# Swapping residues in a minibinder against carbonyl reductase [NADPH] 1-like

The binder covers a mostly helical surface of carbonyl reductase [NADPH] 1-like from Enteropneusta, where small nonpolar side chains lie among glutamates and lysines. It is a 94-residue minibinder that meets this patch mainly through its first helix, with some contact from the second. All structures and binding effects here are computed, and nothing has been measured.

Target sequence: MASRIAVVTGSNKGIGFAIVRALCKEFDGYVYLTARDEERGKKAVEDLEKEGLHPKFHQLDITNQKSIDNLQKYLKDKYGGLDVLVNNAAIAYKKKDAASFAEQAEVTIACNFTGTLDVCKALLPLIKPHGRVVNLASFVGKRSLDGMRDDLSSKFKSPSLTEAELVSLLEEFVVAAKAGTHTEIGYPNTAYGMSKVGVMALTGVQARDLKNDPREDILIMACCPGHVDTDMSSHQGTKTPDEGAETPAYLALLPPNSNGFQGEMFQDKKLYQWR

Starting binder: MSRAELVAEITALVPELAALRIQELELEEKGRKRKLRRRAAGRGDDDEDDTGLTEPDAERLAKLKAEAEAVKEKIEKLVKQMKRVDDEEERRRR

Modelled complex:
Amino acid sequence: MASRIAVVTGSNKGIGFAIVRALCKEFDGYVYLTARDEERGKKAVEDLEKEGLHPKFHQLDITNQKSIDNLQKYLKDKYGGLDVLVNNAAIAYKKKDAASFAEQAEVTIACNFTGTLDVCKALLPLIKPHGRVVNLASFVGKRSLDGMRDDLSSKFKSPSLTEAELVSLLEEFVVAAKAGTHTEIGYPNTAYGMSKVGVMALTGVQARDLKNDPREDILIMACCPGHVDTDMSSHQGTKTPDEGAETPAYLALLPPNSNGFQGEMFQDKKLYQWR
Amino acid sequence: MSRAELVAEITALVPELAALRIQELELEEKGRKRKLRRRAAGRGDDDEDDTGLTEPDAERLAKLKAEAEAVKEKIEKLVKQMKRVDDEEERRRR
Repeated sequence: MASRIAVVTGSNKGIGFAIVRALCKEFDGYVYLTARDEERGKKAVEDLEKEGLHPKFHQLDITNQKSIDNLQKYLKDKYGGLDVLVNNAAIAYKKKDAASFAEQAEVTIACNFTGTLDVCKALLPLIKPHGRVVNLASFVGKRSLDGMRDDLSSKFKSPSLTEAELVSLLEEFVVAAKAGTHTEIGYPNTAYGMSKVGVMALTGVQARDLKNDPREDILIMACCPGHVDTDMSSHQGTKTPDEGAETPAYLALLPPNSNGFQGEMFQDKKLYQWR
Repeated sequence: MSRAELVAEITALVPELAALRIQELELEEKGRKRKLRRRAAGRGDDDEDDTGLTEPDAERLAKLKAEAEAVKEKIEKLVKQMKRVDDEEERRRR
């Protein structure tokens, strides 16, 4: 009898930690807390054990292909796959950071978009029937789309957008950011926002690609947790991390054959229209 | 060699690079999917160097990578020129 498996990326702190907490209370199976730093991840597991919860740990750095491959092999060998994937791992530069916009664009896209895509390429083939994939996006992504030149935003919103086209658009943004020309060619001046546009669009691309997949009832969804009080937001958010975890956990726990969710984005457990 | 002229040249090259990159990515994905289908059917091995591409597709991919690199190098040269223009404008304002 195989256990059901949930994996939350970047879950040693912030919203990811709160998502693991919420899933440990409600998910019938093993919940994996992951972190790039093994000691911080194990400390986070200890903190949840003090609350009477029992998450498991696995190391994961979404920017490191060998780390991704190690998790893929582990899940395949031990459990034959997984049931829930929550793509929460992300970075955001703060106002005080000295890095140039060029560096911020390159590093942020590589982590938040490319890293998420790479995890999905490794783990989506292992998602079991009735599986749930939740991509953490942001209302900042919608704001960034609204700030784009109209022909560019139409490309991200297109129902025929391919993965190659999406990757190429984000690479175009990074190339232009390195040249200092990104706003002149129609992109907004935000690395984080552009990374979340990418995650939102990727969700749609992946959901469409599932139409020809023989596995039953796999949902790929995006969500915005709201403006949450975390290290990433410099504690400027009005929601607690546990409040921010409510929508991602709700989506991760959707019962079999739930309608109206495939490829869509959600905030406060409600459809969030972005395209 | 004004800033506006340099921006226009970079802007013209960006779609060329994008078109090459789309072809690269589609070809890489084709290889990845073939490899996954072989493994799911129990016929593939764990060769890390296996791209899943036929020999003609692998040759085409190498050509696309070389062409994309050439366009990237051209963009990099223009960016260096634009930095010099920006530095000259800053000095004139002092």

Each design applies one or more swaps to the incumbent, meaning the best binder so far.

## V14I

In helix 1 of the binder, V14 rests against target E172. Swapping it for isoleucine is predicted to be helpful, and this design becomes the incumbent. I14 keeps that contact and also reaches target V175 and A176, so the extra methyl group probably fills nonpolar space that valine leaves open.

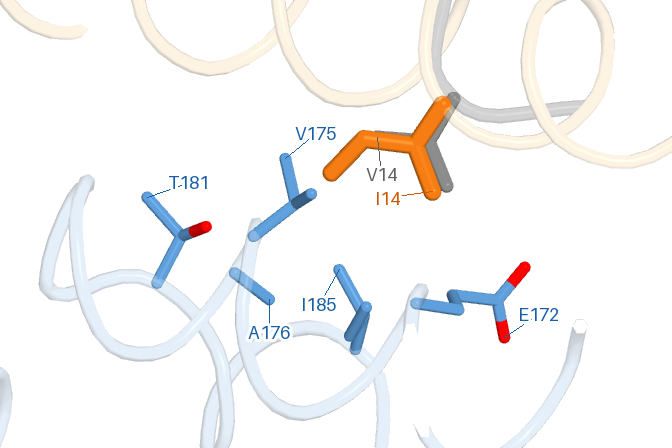
V14I with target E172, V175, A176, T181 and I185, showing the old side chain in gray, the new one in orange and target residues in blue. Dashes in these pictures mark polar contacts in a single prediction; the discussion ignores those that don't recur across predictions.

## M82K

Binder M82, in helix 2, lies against target A179. Lysine here is also predicted to be helpful and is carried forward. K82 hydrogen-bonds to the backbone of A179 and touches target T181, while binder R3 gains a salt bridge to target E184. Lysine may suit this helix end because its amine can engage an exposed backbone carbonyl, which methionine's side chain cannot do.

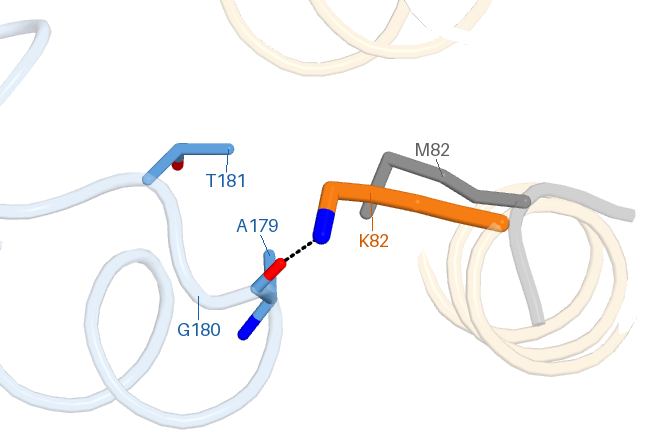
M82K with target A179, G180 and T181.

## I22L

Binder I22 sits in helix 1, over target A164, E165 and S168. The swap to leucine is predicted to be harmless but brings no gain, so the incumbent stays. L22 touches the same residues. Elsewhere, new packing, such as binder L17 on target V175, may be offset by lost salt bridges to target E184 and K121 and by binder I10 losing touch with target A179.

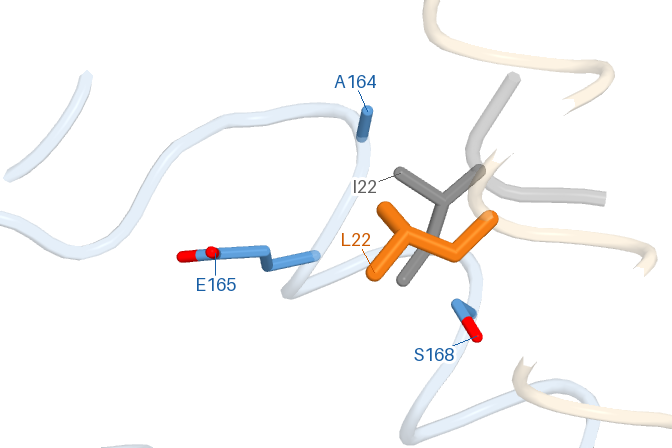
I22L with target A164, E165 and S168.

## I14V

This design puts valine back in place of binder I14, which touches target E172, V175 and A176. The reversal is predicted to be harmful, and isoleucine stays. Only the E172 contact survives, supporting the idea that reaching the neighboring nonpolar residues matters.

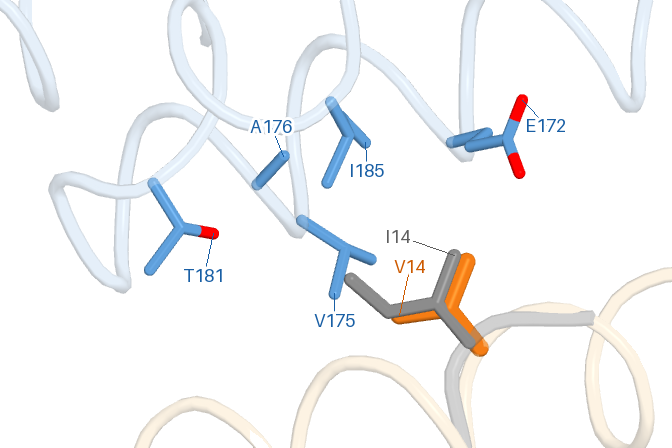
I14V with target E172, V175, A176, T181 and I185.

## R43T/E59A

Neither R43, in a binder loop, nor E59, in helix 2, keeps steady contact with the target. Together the swaps are predicted to be neutral, leaving the incumbent in place. Threonine and alanine make no lasting contact either, which likely explains the result.

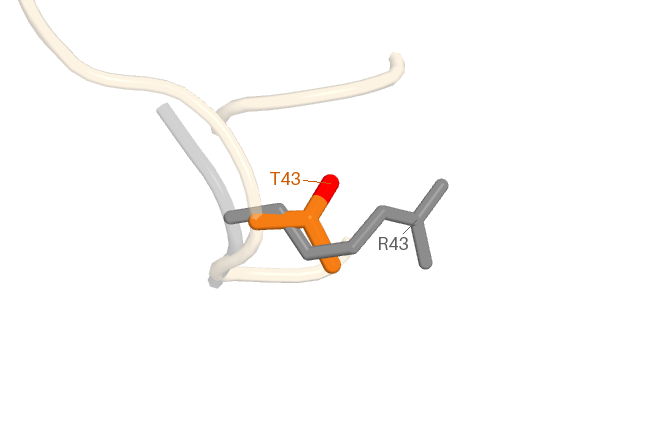
R43T, with no target residue near enough to draw.

## I14L/R32I

Both swaps fall in helix 1. Binder I14 touches target E172, V175 and A176, while binder R32 lies against target K121 despite their shared positive charge. The pair is predicted to be very harmful and is dropped.

L14 keeps E172 and V175 but misses A176, and I32 has no stable partner. Binder A18 loses its backbone hydrogen bond to target S168, and binder E29 loses its salt bridge to K121. Leucine's different branching may fit poorly, or arginine's packing may outweigh its charge repulsion, but this design cannot separate the two.

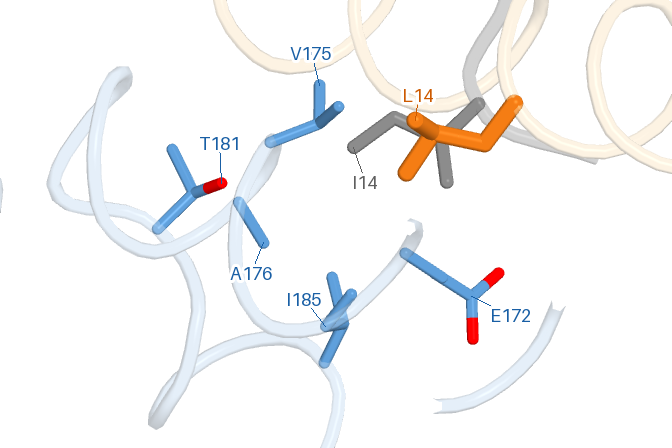
I14L with target E172, V175, A176, T181 and I185.

## L25F

Binder L25, in helix 1, nestles against target A164 and V167. Phenylalanine is predicted to be strongly harmful here, so leucine remains. The ring keeps both contacts and adds target K121 and E163, but the hydrogen bond between binder A18 and target S168 disappears. A bulky ring may prop the helix out of position even while touching more of the target.

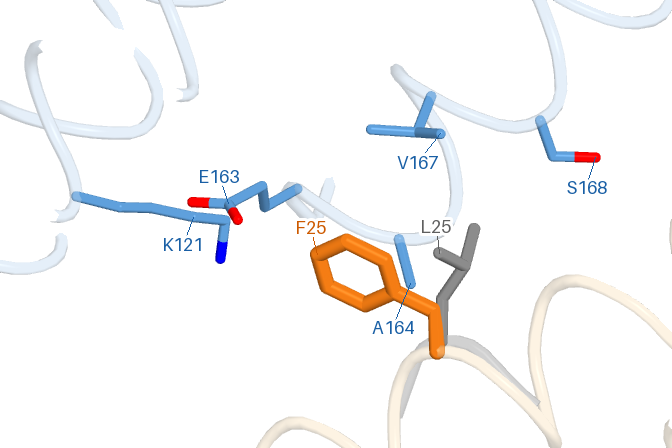
L25F with target K121, E163, A164, V167 and S168.

## K74R

In helix 2, binder K74 has no consistent target partner. The prediction for arginine is neutral, and the incumbent is unchanged. R74 keeps the positive charge and likewise stays out of contact, so the interface probably sees little difference.

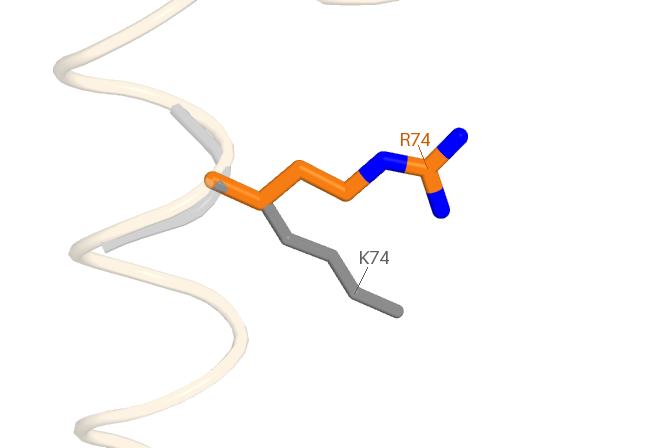
K74R, with no target residue close enough to show.

## R39D

Binder R39 belongs to helix 1 but makes no lasting contact with the target. Reversing its charge with aspartate is predicted to be harmless, with no advantage to carry forward. D39 finds no partner either, suggesting that charge here matters little.

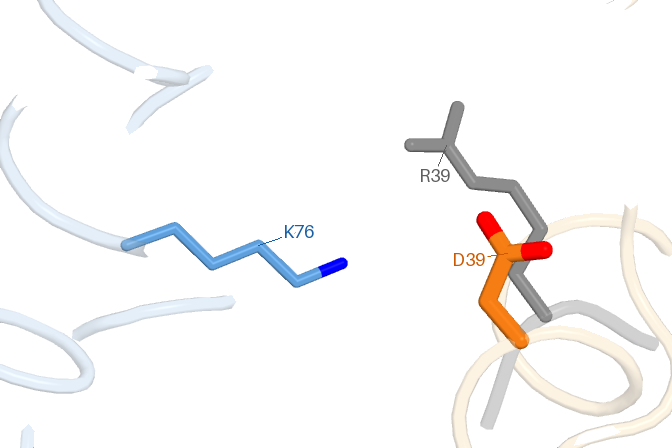
R39D with target K76.

## I10L/I22L

Two helix 1 isoleucines become leucines: binder I10, which touches target A179, and binder I22, which covers target A164, E165 and S168. The combination is predicted to be helpful, and both swaps enter the incumbent.

L10 adds target T181 to its A179 contact, while L22 keeps the same partners. Binder V7 and L17 gain packing on target E184 and V175, respectively. On the other hand, the salt bridges to target E184 and K121 go, binder I14 leaves target E172, and binder E26 approaches the like-charged target E165. Since I22L alone is neutral, the gain probably depends on I10L, either by itself or together with L22.

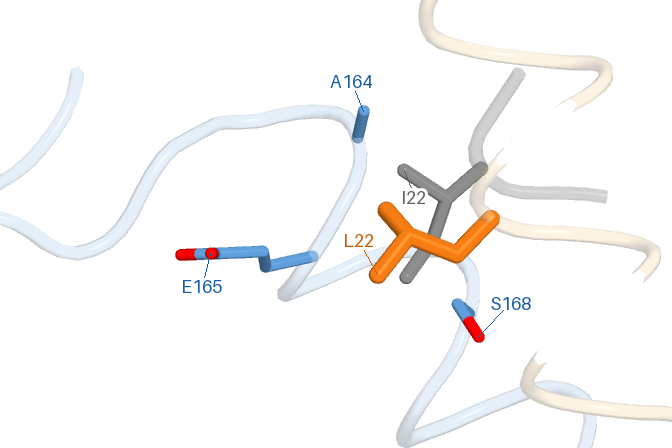
I22L with target A164, E165 and S168.

## V79Y

From helix 2, binder V79 meets target A179. Replacing it with tyrosine is predicted to be harmful, so valine is kept. Y79 touches target K178 as well as A179, but its ring may be too large to sit comfortably where the compact valine fits.

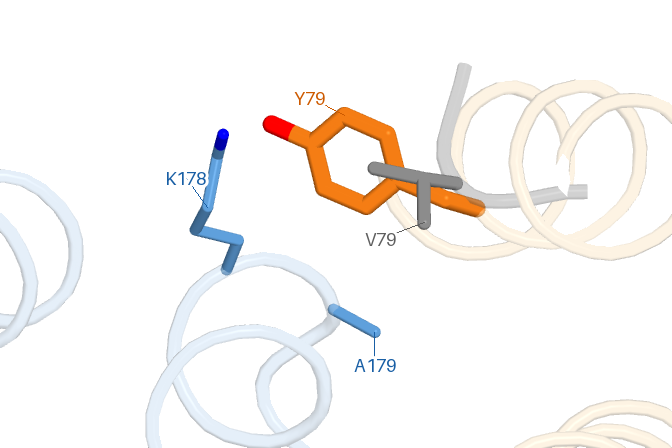
V79Y with target K178 and A179.

## I75F

Binder I75, also in helix 2, only grazes target V175. The prediction for phenylalanine is harmful, and the incumbent holds. F75 contacts target V175 and A179, and binder I14 regains target E172, but binder L17 loses V175. The ring may be competing with helix 1 for the same nonpolar surface.

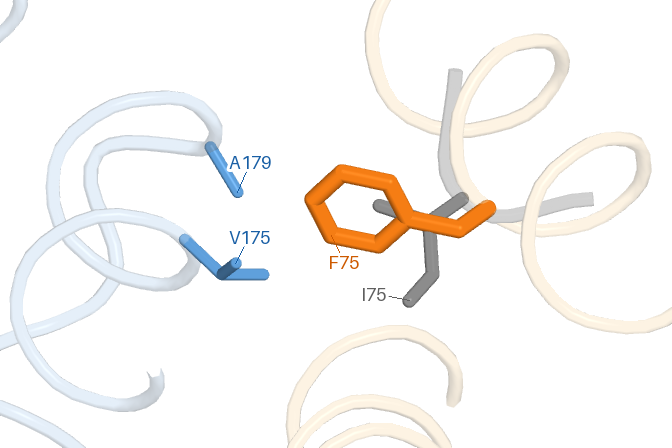
I75F with target V175 and A179.

## E76D/K80V

Binder E76 and K80 lie in helix 2 without steadily touching the target. Shortening the acid and replacing the lysine with valine is predicted to be neutral, so neither swap is kept. The new side chains also stay out of contact, the likely reason so little changes.

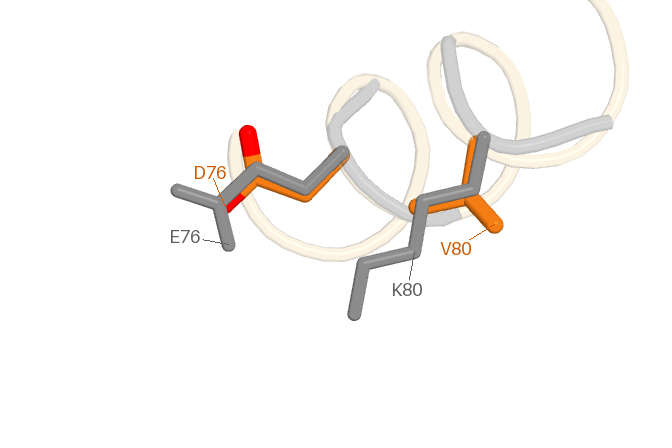
E76D/K80V, with no target residue within drawing range.

## A18V

In helix 1, binder A18 makes a backbone hydrogen bond to target S168 and touches target E172. Valine is predicted to be harmful, and alanine stays. V18 presses against both residues but lacks the hydrogen bond, perhaps because its branched side chain holds the helices too far apart.

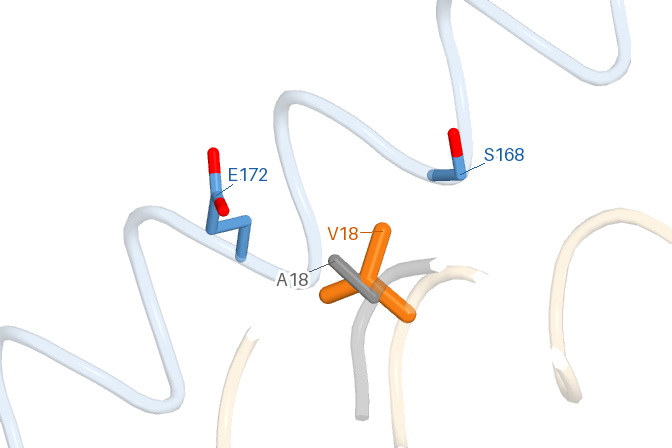
A18V with target S168 and E172.

## The final design: I10L/V14I/I22L/M82K

The best design overall is the incumbent established by I10L/I22L. Taken together, its swaps are predicted to be very helpful relative to the start, and its interface is modelled with confidence.

Final binder: MSRAELVAELTALIPELAALRLQELELEEKGRKRKLRRRAAGRGDDDEDDTGLTEPDAERLAKLKAEAEAVKEKIEKLVKQKKRVDDEEERRRR

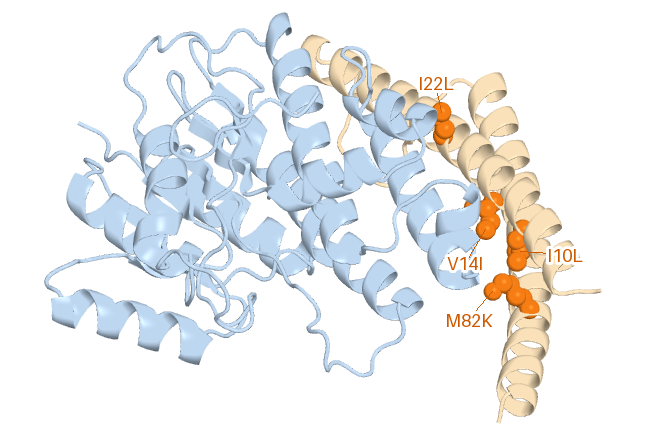
The whole final complex, with the target in pale blue, the binder in pale orange and side chains that differ from the start as orange spheres.

## What this target wants from a binder

The predictions favor a helical face of closely fitted aliphatic side chains. On the binder, that means isoleucine at 14 for target V175 and A176, leucine at 25 for target A164 and V167, and leucine at 10, tested only alongside L22, for target A179 and T181. Binder position 22 tolerates either isoleucine or leucine, while V7, T11 and L17 extend the packing.

The favored polar contacts come from a small alanine at binder 18, allowing the backbone hydrogen bond to target S168, and a lysine at binder 82 for the backbone of target A179. Binder R21 retains a salt bridge to target E171, though no swap tests its value.

The predictions disfavor the aromatic rings tried at binder 25, 75 and 79, and valine at 14 or 18. Swaps away from the interface make little difference, and within it, fit appears to matter more than touching extra target residues.